User: The site on this SCP2 domain-containing protein from Pichiaceae mixes exposed hydrophobic side chains with lysine and arginine, mostly on helices. How does a binder cover the greasy parts while accommodating the charges? The starting point is a 93-residue minibinder.

Target: MTLKSTAKLENLSRNLADNSTLAEEAAKKLDSNVSFDVFNKKGEKVKWILYAKKGKKVELTKFGNSDSQSAEESDIKIRISDLNLIKLIRGKQSAQRLFMAGKLKIKGNVLKAAYIEKLLKYAGQEKAKL

Starting binder: SEEITEEEFERLIEKKKEMYQQLENEDLSKEEIKKKIEQFKEIKEKQFRYVEEKIEDEEEREIALEWLEKLFEIAFELARKRLAEEEEEEENN

Co-folded model of the target and the binder:
Amino acid sequence: MTLKSTAKLENLSRNLADNSTLAEEAAKKLDSNVSFDVFNKKGEKVKWILYAKKGKKVELTKFGNSDSQSAEESDIKIRISDLNLIKLIRGKQSAQRLFMAGKLKIKGNVLKAAYIEKLLKYAGQEKAKL
Amino acid sequence: SEEITEEEFERLIEKKKEMYQQLENEDLSKEEIKKKIEQFKEIKEKQFRYVEEKIEDEEEREIALEWLEKLFEIAFELARKRLAEEEEEEENN
Repeated sequence: MTLKSTAKLENLSRNLADNSTLAEEAAKKLDSNVSFDVFNKKGEKVKWILYAKKGKKVELTKFGNSDSQSAEESDIKIRISDLNLIKLIRGKQSAQRLFMAGKLKIKGNVLKAAYIEKLLKYAGQEKAKL
Repeated sequence: SEEITEEEFERLIEKKKEMYQQLENEDLSKEEIKKKIEQFKEIKEKQFRYVEEKIEDEEEREIALEWLEKLFEIAFELARKRLAEEEEEEENN
């Protein structure tokens, strides 16, 4: 099953793999593993884990419903609908408004949400320009 | 003590969200809205103090403060809009 955000997050995964400056910045600013639980109104769900701890490889990996080996504990957990994630990536909605309305749920260090939002916007850019 | 712990900071985040959702979803009196505005001001002071005292890196601190400022702008925007609606309704009655 493919949510609409899948192609965007695959693009972010490629940007992190291809751009060492972006990857190093993510590890520096986050020093955390971040999970994204993405769902739609049909009940389809996909989990992504951003590995962004200092001194370790930075990568964004998709885990589907059938991947039970993705049970790694994340330091920051984000839950958001597929539609709202697309709006966030495209800059059509602010993370702050979604957060206050309960449509973006964050467990863990909420103050890192500002950088996470900045990073997600690279999913909407076809090439990270650096 | 007035020092804000990480746990208290997180609890205040949740309280702020609950108050915002009450403003969005509940029929509140003018007095209840005014009380929430004062509570937002108190929470803002505490959370800004926490970030200023606990985040050592200047760049991270500035990003965090900007993010919090926008959250409170959104909260005050809704609260003041709701207060103006209640004042207008009172004038028309």

Reply: All structures and binding outcomes here are computed, not measured. On the binder's first helix, F9, I13, K16, K17, Y20 and Q21 lie across target F99, M100, A101, V110 and L111. Binder V51, on the second helix, joins A64 and L68 of the third around target L111.

Also on the third helix, W67 rests against target Q96, F99, V110, A113 and A114, while binder K70, L71 and I74 together cover target Q96, R97, F99 and M100. Binder E59 and E77 form salt bridges with target K29 and R97, respectively.

User: What does K17->E do in the binder's first helix?

Reply: Predicted affinity falls, so the starting design stays. Lysine lies against target F99, whereas glutamate gives up that contact and forms a salt bridge with target K105. Lysine's long hydrocarbon stem may be worth more against an aromatic ring than an exposed charge pair is.

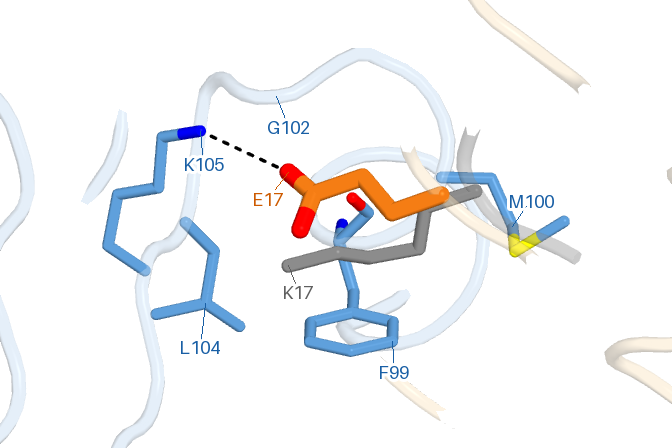
Binder K17->E is shown with the old side chain in gray, the new one in orange, and target residues, including F99, M100 and K105, in blue. Only one of the repeated predictions is pictured each time, with dashes for its possible hydrogen bonds; the discussion ignores those that don't recur across predictions.

User: What about Y20->M, a turn along that helix?

Reply: This candidate comes out far behind in the prediction and is dropped. Tyrosine spans target M100 and A101, but methionine reaches only M100. A broad, rigid ring probably covers this patch in a way that a narrow, flexible chain cannot, even a hydrophobic one.

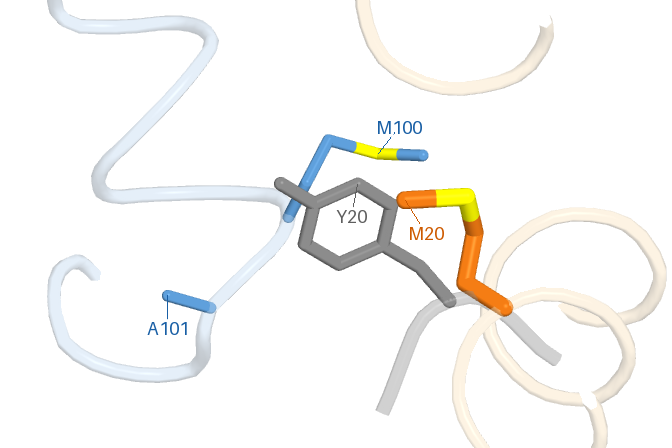
Binder Y20->M is shown with target M100 and A101.

User: And E10->S, earlier in the helix?

Reply: The mutation is predicted to be neutral and is not kept. Glutamate only grazes target G108, and the shorter serine has no lasting contact, so there seems to be little to lose.

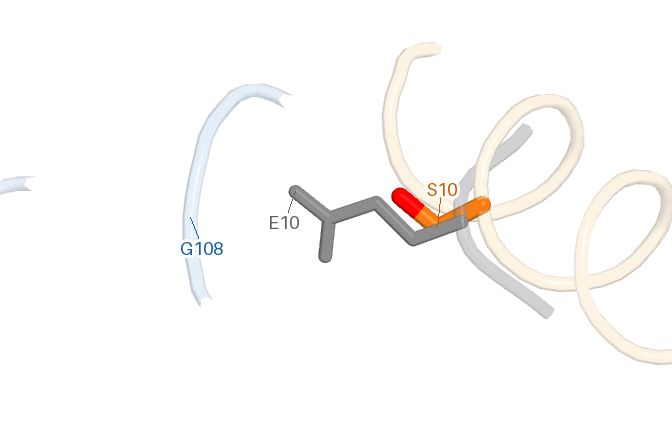
Binder E10->S appears beside target G108.

User: How does E24->V fare at the helix's far end?

Reply: Predicted affinity holds about level, and E24 stays. Its faint contact with target A101 disappears with valine. A hydrophobic side chain presumably adds nothing unless it reaches a surface it can bury.

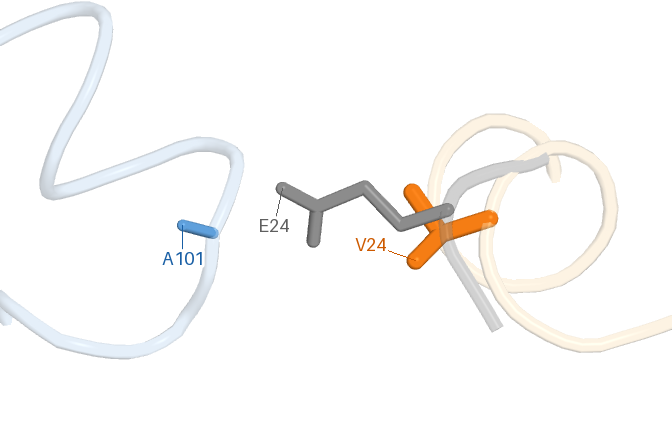
Binder E24->V appears with target A101.

User: What happens with the charge reversal E59->R on the third helix?

Reply: It comes out about even in the prediction and is not adopted. The salt bridge to target K29 goes, and arginine sits near the like charge of target K28. Elsewhere, binder K17 gains contact with target M100. That may compensate, or water may screen these charges enough that they matter little.

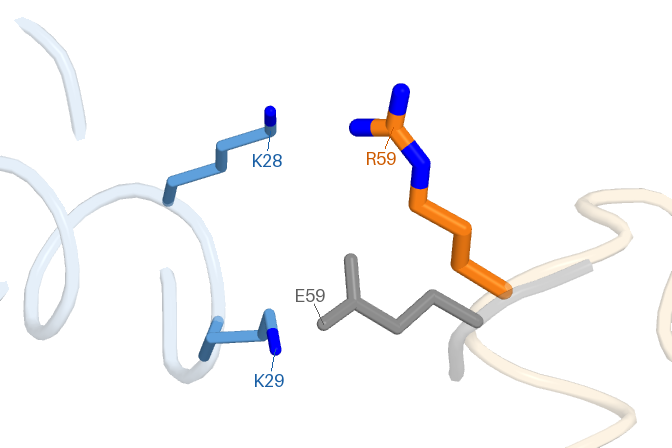
Binder E59->R is drawn with target K28 and K29.

User: What about Q21->Y on the first helix together with W67->F on the third?

Reply: The pair is predicted to be neutral, so neither carries forward. Glutamine at binder position 21 leans on target A101, while tyrosine finds no stable partner. Phenylalanine at 67 loses target F99 but retains Q96, V110, A113 and A114. A smaller nonpolar ring appears able to do much of tryptophan's job, although neither mutation is seen alone.

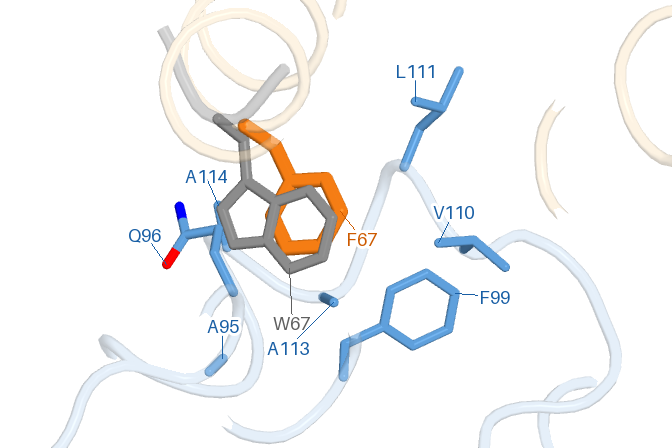
Binder W67->F is shown among target residues including Q96, F99, V110, A113 and A114.

User: And E59->Y with W67->Y, both on the third helix?

Reply: Predicted affinity falls sharply, and the starting binder remains the best design so far. Beforehand, binder E59 pairs with target K29, and binder W67 covers the patch around target F99 and V110. The candidate cannot be placed reliably on the target, so its contacts are unknown. Burying tyrosine's hydroxyl at 67 could be costly where phenylalanine is tolerated, but the mutation at 59 may share the blame.

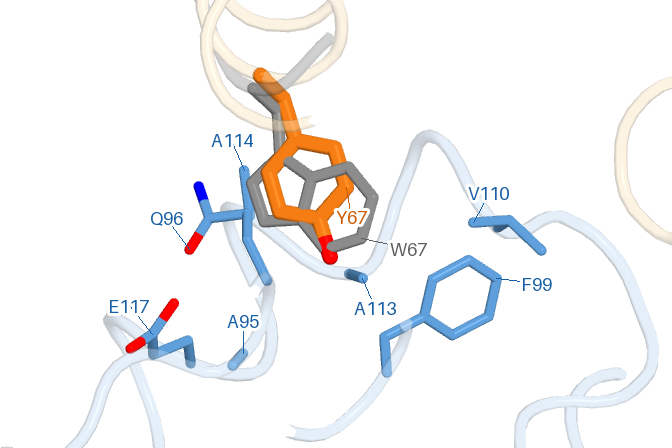
Binder W67->Y is drawn with target residues including Q96, F99, V110 and E117.

User: What do E24->K on the first helix and E60->Q on the third do together?

Reply: They leave predicted affinity essentially unchanged and are set aside. Lysine at 24 loses the slight contact with target A101. At 60, glutamate brushes target K28 and K29, while glutamine makes a hydrogen bond to the K28 backbone. Such a bond may simply replace one with water.

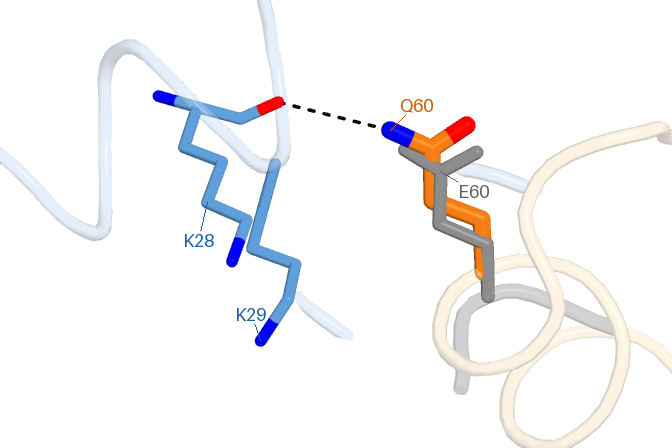
Binder E60->Q is shown with target K28 and K29.

User: How about K16->S in the first helix?

Reply: This candidate comes out ahead in the prediction and becomes the best design so far. Lysine presses against target M100, whereas serine hardly reaches it. Meanwhile, binder K17 gains contact with M100, binder W67 gains a backbone hydrogen bond with target Q96, and binder L71 loses target F99. The benefit may be indirect, with a smaller side chain letting its neighbours settle differently. K16->S carries forward.

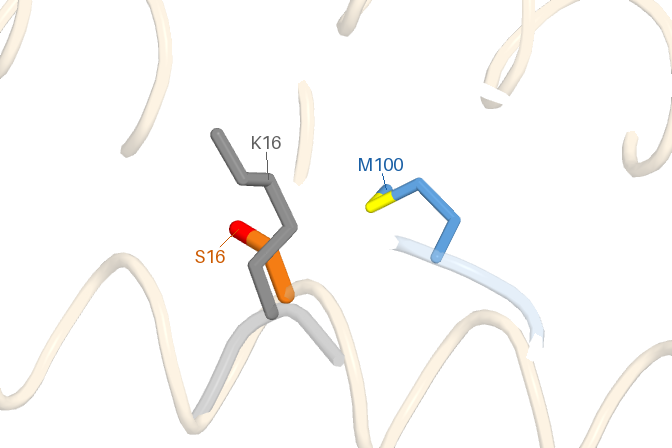
Binder K16->S appears beside target M100.

User: On that background, what does M19->L do in the same helix?

Reply: It is predicted to be neutral, and methionine stays. Neither side chain holds a contact with the target, which probably explains the indifference. Binder Q21 loses its contact with target A101 at no evident cost.

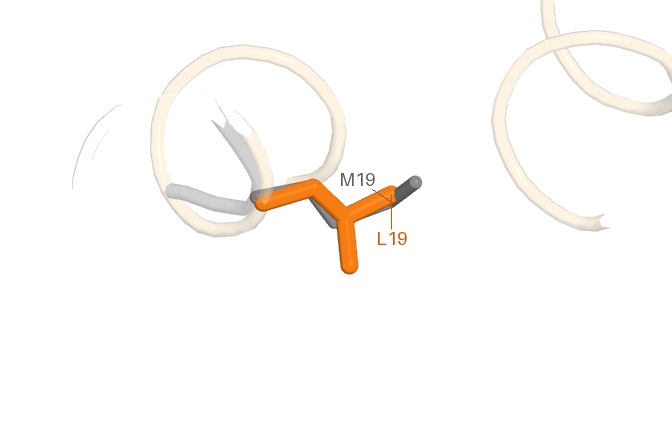
Binder M19->L is shown with no target residue close enough to draw.

User: What about shortening the third-helix acid with E59->D?

Reply: Predicted affinity hardly moves, so E59 remains. In the best design so far, glutamate forms salt bridges with target K28 and K29 and lies along K29. Aspartate only skims K29. As with arginine here, the result suggests that these charge pairs contribute little.

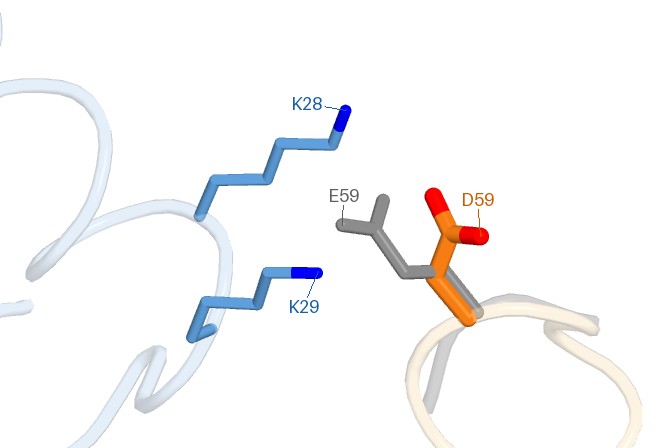
Binder E59->D is drawn with target K28 and K29.

User: And F9->L, early in the first helix?

Reply: The candidate comes out level in the prediction and is not kept. Leucine sits against target L111 as phenylalanine does, although binder Q21 again loses target A101. Position 9 seems to accept nonpolar bulk with or without a ring.

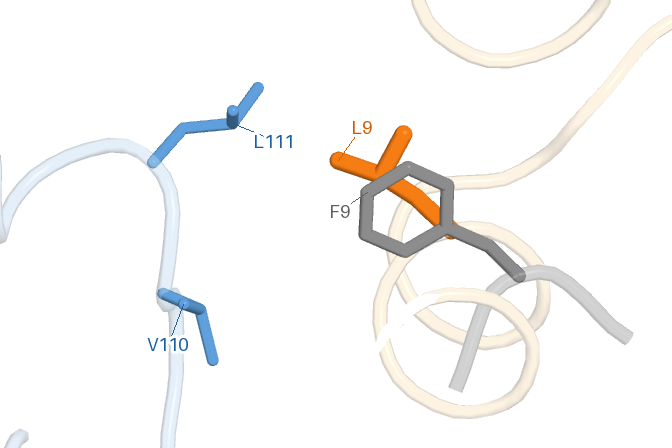
Binder F9->L is shown with target V110 and L111.

User: What does A64->G do in the third helix?

Reply: This mutation is predicted to be neutral, and alanine stays. Its methyl group meets target L111, and glycine leaves only a trace of that contact. Larger binder residues around L111 may provide enough cover.

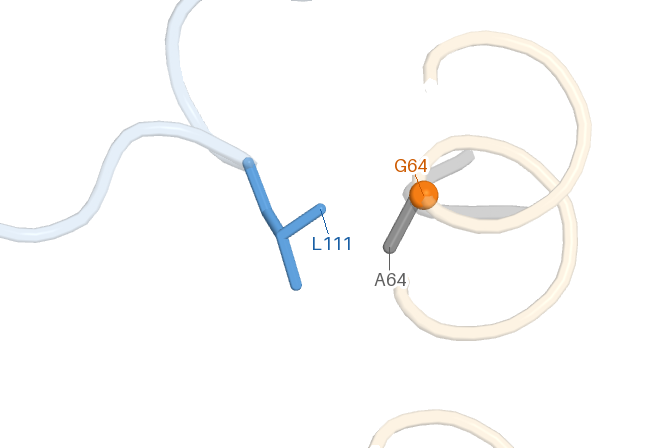
Binder A64->G appears beside target L111.

User: How about F40->L on the second helix with I63->N on the third?

Reply: Predicted affinity stays much the same, and neither is adopted. Leucine at 40 loses phenylalanine's glancing contact with target M100. Isoleucine at 63 rests on target K29, while asparagine only brushes K29 and A114. Neither original contact appears essential.

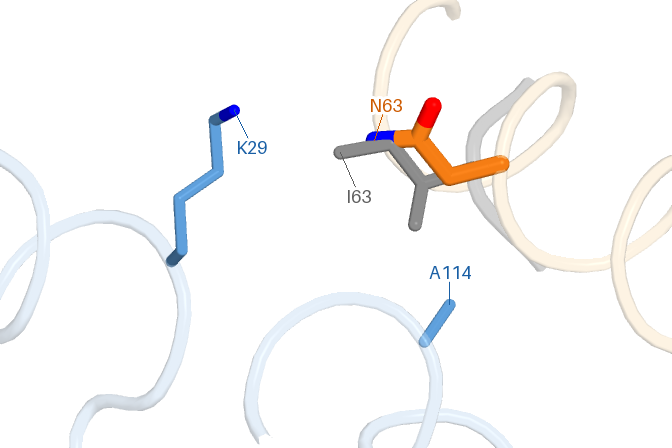
Binder I63->N is drawn with target K29 and A114.

User: And V51->A on the second helix with L71->M on the third?

Reply: The pair is predicted to be deleterious and is dropped. Alanine loses valine's contact with target L111. Methionine keeps leucine's contacts with target Q96 and M100 and adds F99, but the backbone hydrogen bond between binder W67 and target Q96 disappears. The losses may outweigh the added contact, though the effects of the two mutations cannot be separated.

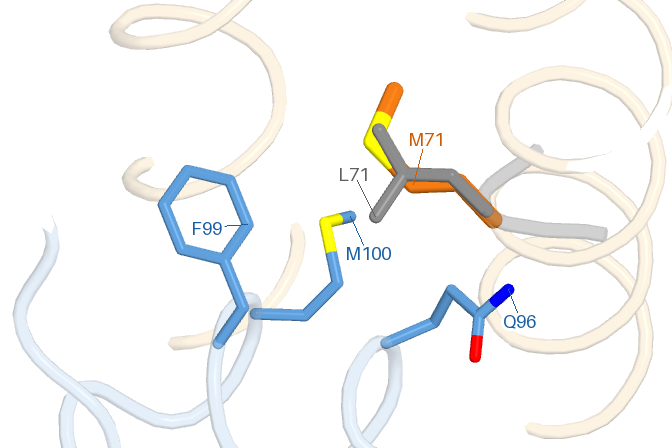
Binder L71->M is shown with target Q96, F99 and M100.

User: What about E60->D with I63->M, both on the third helix?

Reply: Predicted affinity rises, and both carry forward. In the K16->S background, binder E60 forms a salt bridge with target K112; aspartate pairs with target K29 instead. At 63, isoleucine lies against K29, whereas methionine reaches target A114 and Y115. The mutations may complement each other, with methionine extending the nonpolar coverage while the acid takes over the lysine, but neither can be credited alone.

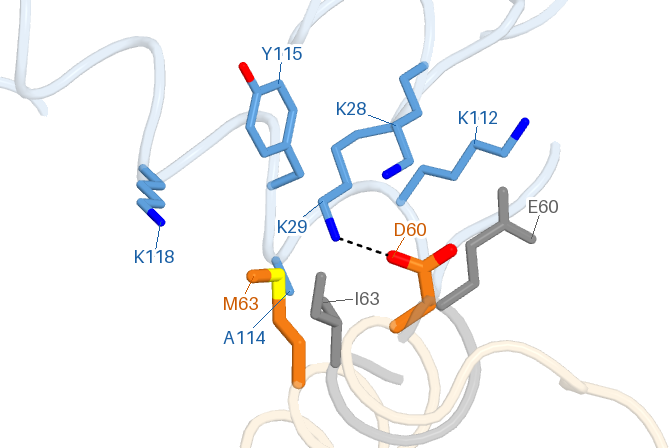
Binder I63->M and E60->D are shown with target residues including K29, K112, A114 and Y115.

User: Which design is best overall?

Reply: The binder carrying K16->S, E60->D and I63->M comes out far ahead of the start in the prediction, and its interface is modelled with confidence.

Final binder: SEEITEEEFERLIEKSKEMYQQLENEDLSKEEIKKKIEQFKEIKEKQFRYVEEKIEDEEDREMALEWLEKLFEIAFELARKRLAEEEEEEENN

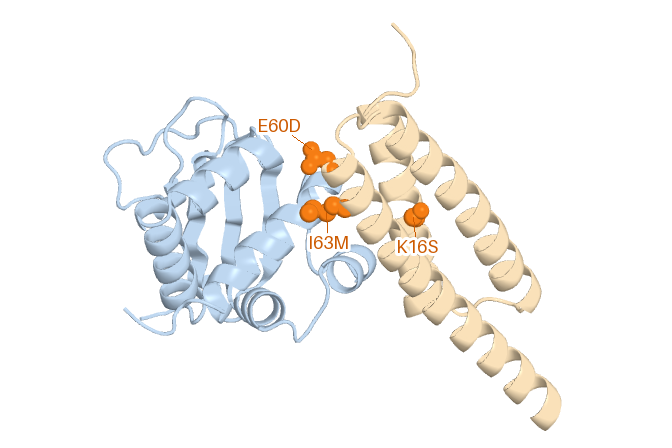
The whole final complex is shown with the target in pale blue, the binder in pale orange, and the side chains that differ from the start as orange spheres.

User: What does this target want from a binder?

Reply: The predictions favor broad nonpolar coverage from the binder's first and third helices. On the first, they favor an aromatic ring at 20 over target M100 and A101, a long hydrocarbon stem at 17 against target F99 and M100, and a small residue at 16. Either phenylalanine or leucine serves at 9.

On the third helix, they favor tryptophan at 67, with phenylalanine apparently tolerated, and methionine at 63 combined with aspartate at 60. Binder L68, K70, I74 and E77 also meet the target, but their importance is untested.

The predictions argue against methionine at binder position 20, glutamate at 17, tyrosines at both 59 and 67, and V51->A combined with L71->M. They give little weight to the salt bridges at 59 or to fringe positions such as 10 and 24, and they favor keeping the target's hydrophobic patch covered over trading that cover for a charge pair.